# Fitting a nanobody to a carboxymuconolactone decarboxylase-like protein

The starting design is a 126-residue nanobody, modelled against a carboxymuconolactone decarboxylase-like domain-containing protein from Planctomycetota. Every structure and binding outcome here comes from computation, not experiment.

Target sequence: MARRRGRCVCHNAIFDPSDSRRGDNMIPKRYRQMHADHPEYMRAYEDLGKAARESGPLNDREVALVKLAISLGAGLEGAAHSHCRKALEAGCTPDDLRHVAMLSAPTIGFPTMMRAKSWVEDVIDPKPE

Starting nanobody: EVQLVESGGGVVQPGGSLRLSCAASGFAISSGASYWYRQAAGIERELIASIAVNGEPKYVDSVKGRFTISRDNSENTMYLQMNSLRAEDTGLYYCAKIEWPGGPDGRPPAYAVLVWGQGTLVTVSS

Modelled complex:
Amino acid sequence: MARRRGRCVCHNAIFDPSDSRRGDNMIPKRYRQMHADHPEYMRAYEDLGKAARESGPLNDREVALVKLAISLGAGLEGAAHSHCRKALEAGCTPDDLRHVAMLSAPTIGFPTMMRAKSWVEDVIDPKPE
Amino acid sequence: EVQLVESGGGVVQPGGSLRLSCAASGFAISSGASYWYRQAAGIERELIASIAVNGEPKYVDSVKGRFTISRDNSENTMYLQMNSLRAEDTGLYYCAKIEWPGGPDGRPPAYAVLVWGQGTLVTVSS
């Protein structure tokens, strides 16, 4: 049995947002740990994401909103936060993200939509302290 | 200190052109998506154009083909070229950018805000 030693956090710290601050809002710590512990698995996973992105005609904004919607519907809070950030980088507005959450209710139900909406609001409508 | 400052507004005849500038300070204009909004009297502020981090622009239908958003990273400035201006284009024009502000002790929090400029007035009148 091979020992895994590398807290590859130190190896991949180059793009690690911990460069200055806690409360990293760029890449989740668990995602970085997976890269450190299972680099080939994560490369294959990211290749799948690229192939999926390239498999059809949707533009970057459409892809970002769809991935956000899937994350909200599947109840994946960390992915939802990440896709909110990616959607904003692609030029979507905060109102676009609110709309995606609101659209989910006929499909996933009102209580589940309220949870989804709260995850969008975590990114774009922070609570006072 | 992060700041956006618009300029280039003024009075122009219908069919005329203006170029608005949005100068950024305290951060790189290319570090996040940026937007132009406008507000006519008595109406809510509306998005009219955006530019993604990778430079890809998008426009609402009412300005598509007449307005061009662009960014000059060496000047740290975003622009809006407005051609074929119409009376309904009259309003206060704001630039905005997504920013990840620091927390209570100056650290970046896990949320985004829109940073706004002060606005520049465009009047299209005969």

Residues are numbered sequentially along each chain, not by an antibody scheme. The nanobody gathers around target residues L88 to T93, where a helix runs into a loop. Its Y35, in CDR1, lies against the target's G91, C92 and T93 and hydrogen-bonds to the C92 backbone, while framework residue L47 also meets T93.

CDR2 covers the target's E89 and A90 and reaches its charged pair D60 and R61. CDR3 spans the target's R85, L88, V123 and P126, with binder A112 forming a backbone hydrogen bond to V123.

## The CDR3 and CDR2 contacts

What does W100L do to a CDR3 tryptophan that rests against the target's R85 and V123? The variant is predicted to bind more weakly than the start, and it cannot be placed reliably on the target. Leucine is still hydrophobic, but probably too small to bridge the two helical residues as the broad indole ring does.

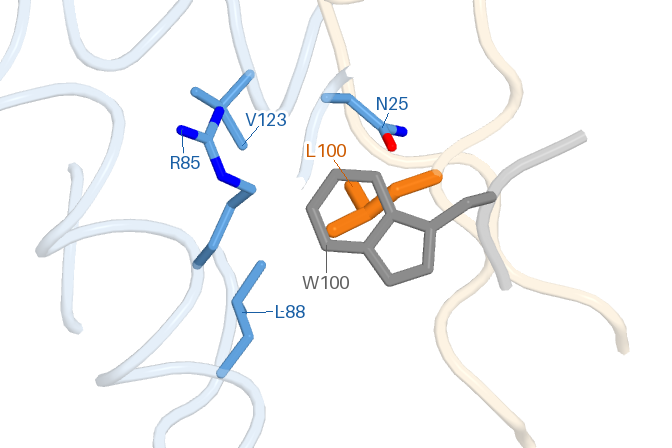
W100L laid onto the earlier pose, with the old side chain gray, the new one orange and target N25, R85, L88 and V123 blue. Each close-up shows one of several predicted models, with close polar atoms joined by dashes; the discussion ignores those that don't recur across predictions.

How does A52I/P108I fare, given that binder A52 sits on target A90 and binder P108 has no consistent partner? The modelled interaction gets weaker, and no dependable pose emerges. Isoleucine may crowd the alanine's space, or CDR3 may miss its proline; the pair does not separate these effects.

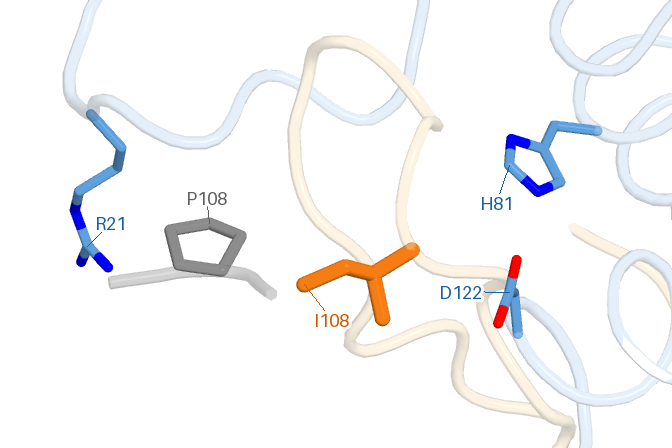
P108I laid onto the earlier pose, near target R21, H81 and D122.

What if that proline alone changes, in P108D? The predicted effect is negative, and the placement is uncertain. Lost contacts cannot explain this. Proline restricts the backbone, so it may help hold CDR3 in shape.

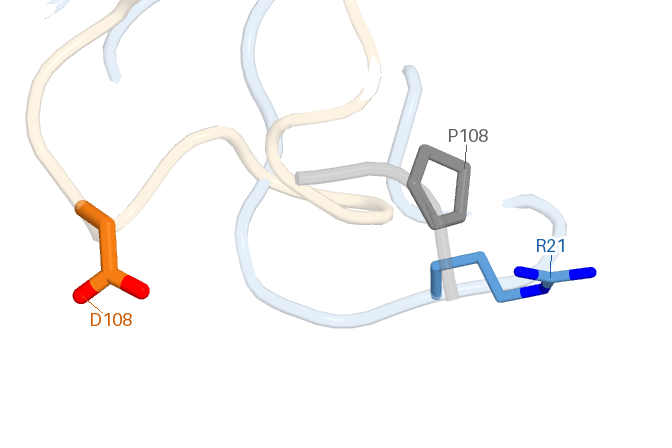
P108D laid onto the earlier pose, beside target R21.

What about W100D/P104K, which puts an acid where tryptophan meets target R85 and V123, and a lysine at a proline with no regular contact? The pair is predicted to diminish binding and leaves no clear binding mode. Aspartate could in principle pair with R85, but losing the ring plausibly matters more, as W100L suggests. P104K may also contribute.

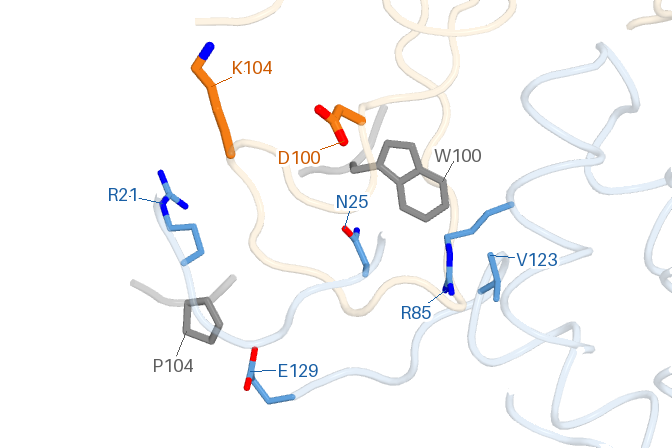
W100D/P104K laid onto the earlier pose, with target R21, N25, R85, V123 and E129.

Binder V53 leans on target E89, and their backbones share a hydrogen bond. What follows from V53N? A predicted loss, with no trustworthy pose to inspect. Asparagine has the same backbone groups, so valine's compact, nonpolar side chain probably adds packing or steadies the backbone.

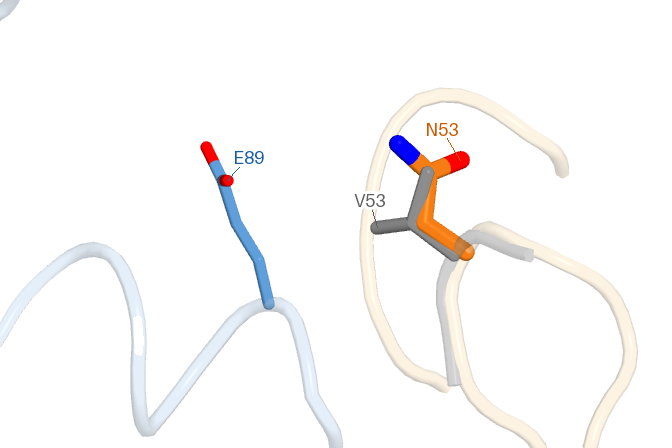
V53N laid onto the earlier pose, next to target E89.

Does it matter if I98V shortens the binder side chain touching target L88? It does: the variant is predicted to bind more weakly, and its position becomes unclear. Valine is only one carbon smaller, which suggests that this hydrophobic contact needs isoleucine's reach. The starting design remains the incumbent, the best so far.

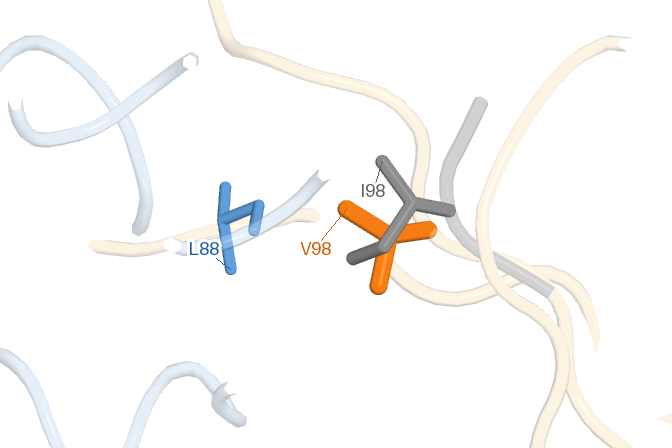
I98V laid onto the earlier pose, next to target L88.

What happens when G102R/G103Y gives large side chains to two CDR3 glycines that lack steady target contacts? The modelled interaction gets stronger, and this variant becomes the incumbent. The pose shifts, yet neither new residue finds a lasting partner, so contacts do not explain the result. Replacing glycines may make the loop less floppy, though neither change can be credited alone.

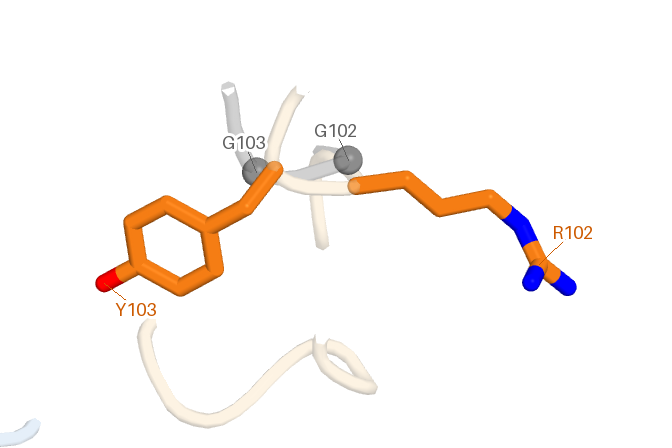
G102R/G103Y, with no target residue close enough to draw.

## CDR2 beside the target's R61 and A90

Binder K58 lies against target R61, so what does K58Y bring? A large predicted gain, and the change is carried forward. Y58 still contacts R61, while the nanobody repositions and its S50 gains a hydrogen bond to the backbone of target G91. Tyrosine probably helps by removing a positive charge beside the arginine and offering it an aromatic face.

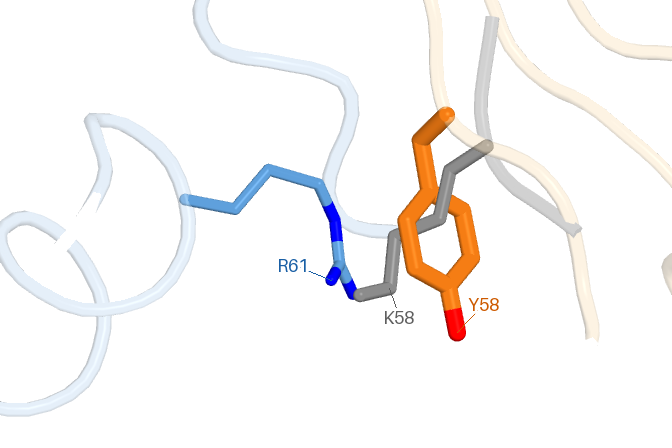
K58Y beside target R61.

How does the new incumbent respond to A52T, at the alanine facing target A90? It is predicted to bind much more weakly, and no convincing arrangement is found. Threonine branches close to the backbone, like the isoleucine tried earlier, so the likely lesson is that this spot has very little room.

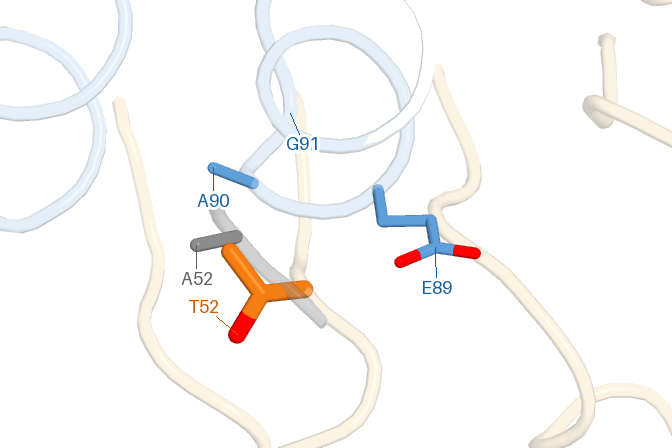
A52T with target E89, A90 and G91.

## Along CDR3 and across to CDR2

Binder Y111 touches the target's H11, V123 and P126, while binder V113 has no regular partner. What does Y111V/V113H do? The predicted effect is negative. In a shifted pose, V111 meets target I124 and D125 instead, and H113 stays unengaged. Binder L114 picks up target P94, but binder P109 leaves target M26. Losing the tyrosine's broad surface is a plausible cause, although the histidine may share the blame.

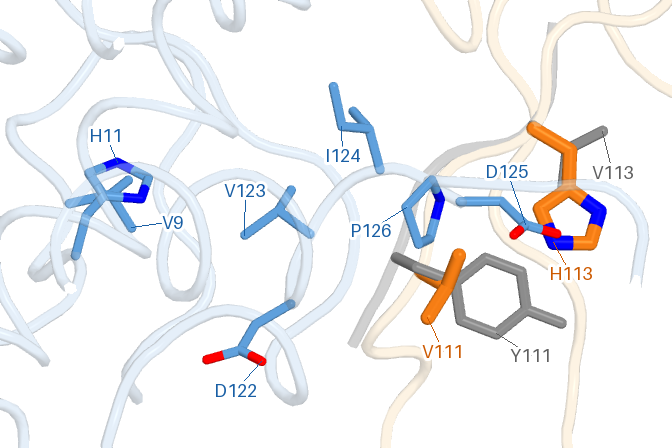
Y111V/V113H with target V9, H11 and D122 through P126.

What comes of A110L, at a binder alanine that only grazes target D122 and V123? Predicted binding is about the same, so the incumbent stays. The leucine reaches target H81 as the pose moves, while binder W100 loses target M26. One contact may simply offset the other.

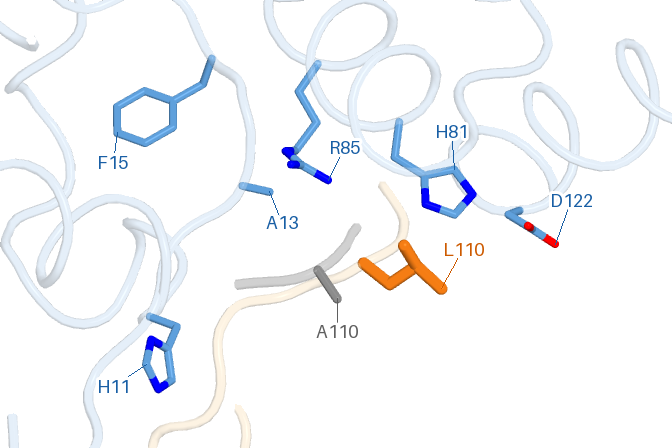
A110L among target H11, A13, F15, H81, R85 and D122.

In the incumbent, Y103 now rests on target C8. What if Y103F removes its hydroxyl? The modelled interaction is essentially unchanged, and tyrosine is retained. The pose adjusts and F103 has no consistent contact, suggesting that neither the hydroxyl nor the C8 contact contributes much.

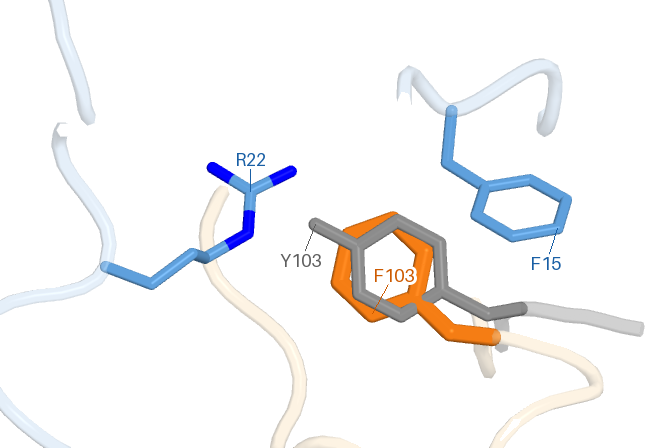
Y103F near target F15 and R22, with the old binder laid onto the new pose.

How does V53Y fare at the valine that packs against target E89 and pairs with its backbone? It is predicted to diminish binding sharply, leaving the nanobody without a reliable position. Taken with V53N, this suggests that the site suits a compact hydrophobic group better than a polar amide or a bulky ring.

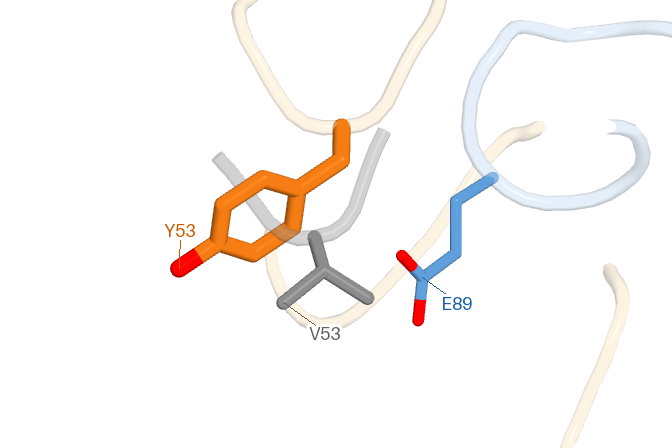
V53Y beside target E89.

What about P101R, at a CDR3 proline that just brushes target C8? This variant is predicted to bind more tightly and takes over as the incumbent. R101 itself has no steady partner. In the altered pose, binder P109 settles on target H81 and D122 and binder S50 on target G91, while binder W100 and P109 both leave target M26. The benefit looks indirect, perhaps because removing the proline lets CDR3 rearrange.

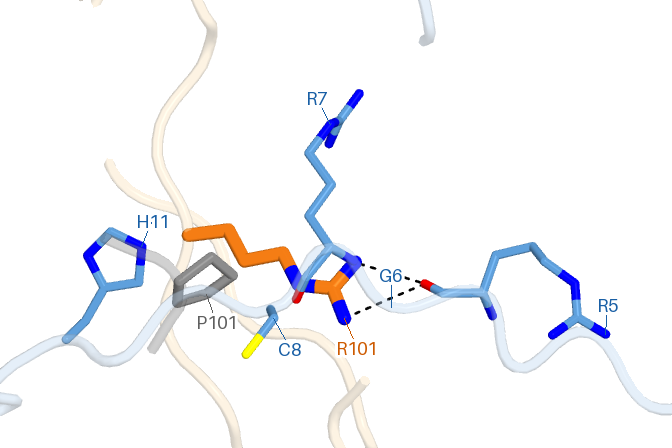
P101R near target R5, G6, R7, C8 and H11.

Does A110L behave differently in this setting, where the alanine only skims target V123? Again there is no real predicted change, and alanine stays. Leucine makes only glancing contact with target M26 and V123, although the pose moves and binder Y103 gains a hydrogen bond to the backbone of target D122. Position 110 appears to accept extra bulk without rewarding it.

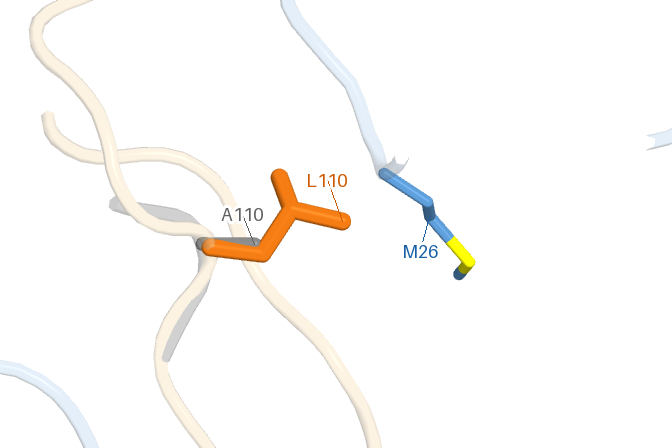
A110L beside target M26.

Binder Y103 now lies on target P126, and the backbone of binder G106 hydrogen-bonds to target N25. Where does Y103K/G106A lead? Predicted binding holds roughly level, and the pair is not kept. K103 only brushes target P126 and K127, and A106 loses the hydrogen bond. Binder P108 replaces P109 against target H81 and D122, so the loop may compensate by sliding.

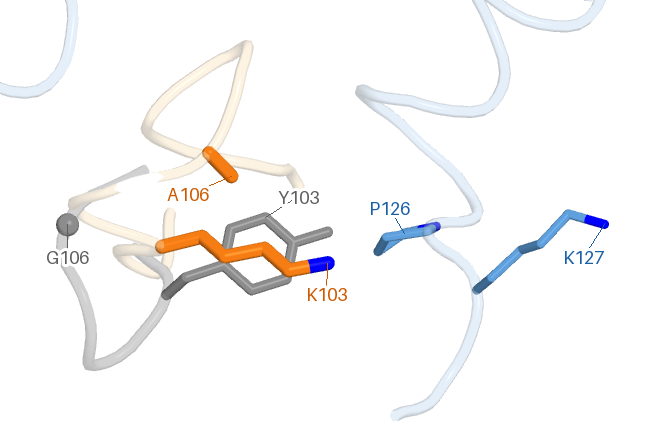
Y103K/G106A near target P126 and K127, with the old binder laid onto the new pose.

## Around the target's E89 and G91

Binder S31 has no stable contact, whereas binder S50 sits against target G91 and hydrogen-bonds to its backbone. What is the effect of S31I/S50Q? The modelled interaction gets much weaker. Q50 keeps both interactions with G91, and I31 reaches target D16. The pose shifts, however: binder W100 and R102 pick up target F15, while binder Y35 stops packing against target C92. The longer glutamine may disturb the fit on the target loop, but neither change is tested alone.

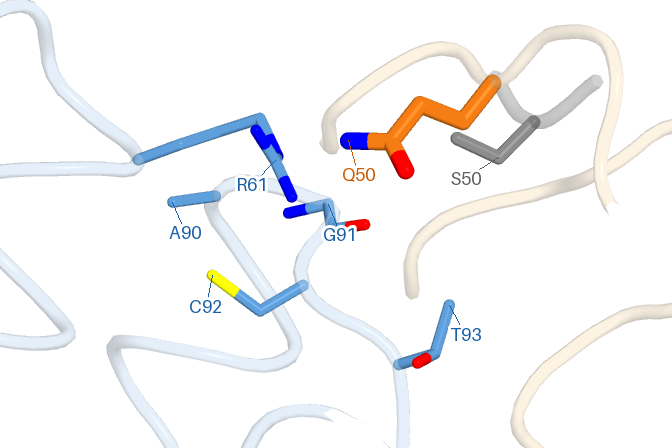
S50Q with target R61, A90, G91, C92 and T93.

What does V53E/R107E do, replacing the valine on target E89 and an arginine that grazes target N25, K127 and E129? The result is a predicted loss. E53 keeps the backbone hydrogen bond but puts its negative charge near E89, while the E107 backbone bonds to target R4. As the pose moves, binder E56 approaches target D60 and binder P109 leaves target H81 and D122. Charge repulsion plausibly outweighs new packing on target I14 and F15, though either change could be responsible.

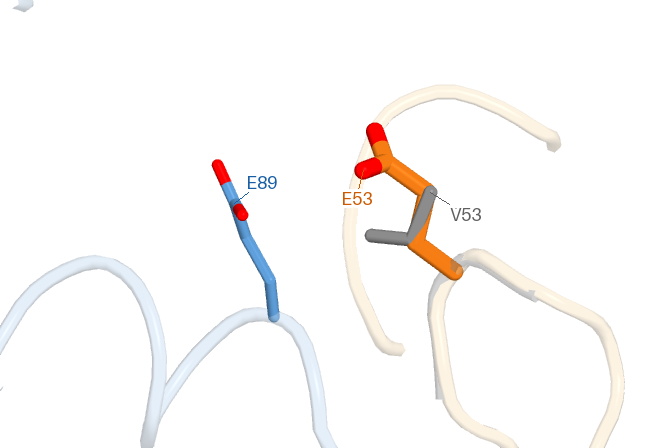
V53E beside target E89, with the old binder laid onto the new pose.

## The interface as a whole

The best design of the series carries K58Y/P101R/G102R/G103Y. It is predicted to bind much more tightly than the start, and its interface is modelled with confidence.

Final nanobody: EVQLVESGGGVVQPGGSLRLSCAASGFAISSGASYWYRQAAGIERELIASIAVNGEPYYVDSVKGRFTISRDNSENTMYLQMNSLRAEDTGLYYCAKIEWRRYPDGRPPAYAVLVWGQGTLVTVSS

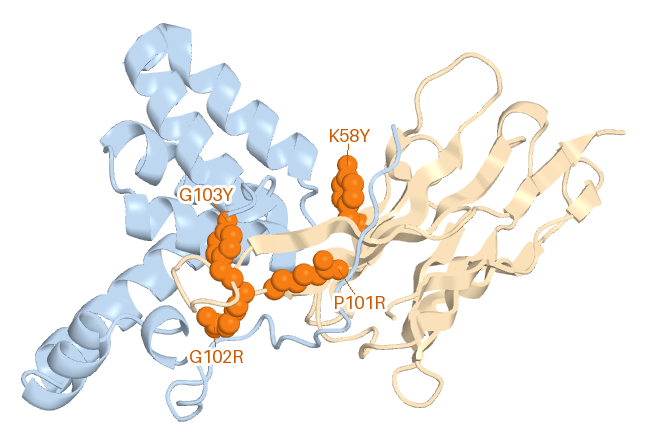
The final complex, with the target pale blue, the binder pale orange and the side chains that differ from the start as orange spheres.

The predictions favor a close fit around target L88 to T93. Binder Y35 and L47 cover the loop, though neither is varied here. Beside them, the preferred residues are a small alanine at 52, a compact hydrophobic valine at 53, isoleucine at 98 and, less certainly, serine at 50. Opposite target R61, position 58 does much better with tyrosine than with lysine.

Around target V123, the predictions favor tryptophan at binder position 100 and probably tyrosine at 111, next to the backbone hydrogen bond from A112. Elsewhere in CDR3, loop shape seems to count: proline is preferred at 108, and arginine, arginine and tyrosine at 101 to 103, with some latitude at 103 and 110. The things to avoid are crowding the CDR2 contacts, trimming the hydrophobic side chains that meet target L88 and V123, and placing like charges beside target R61 or E89.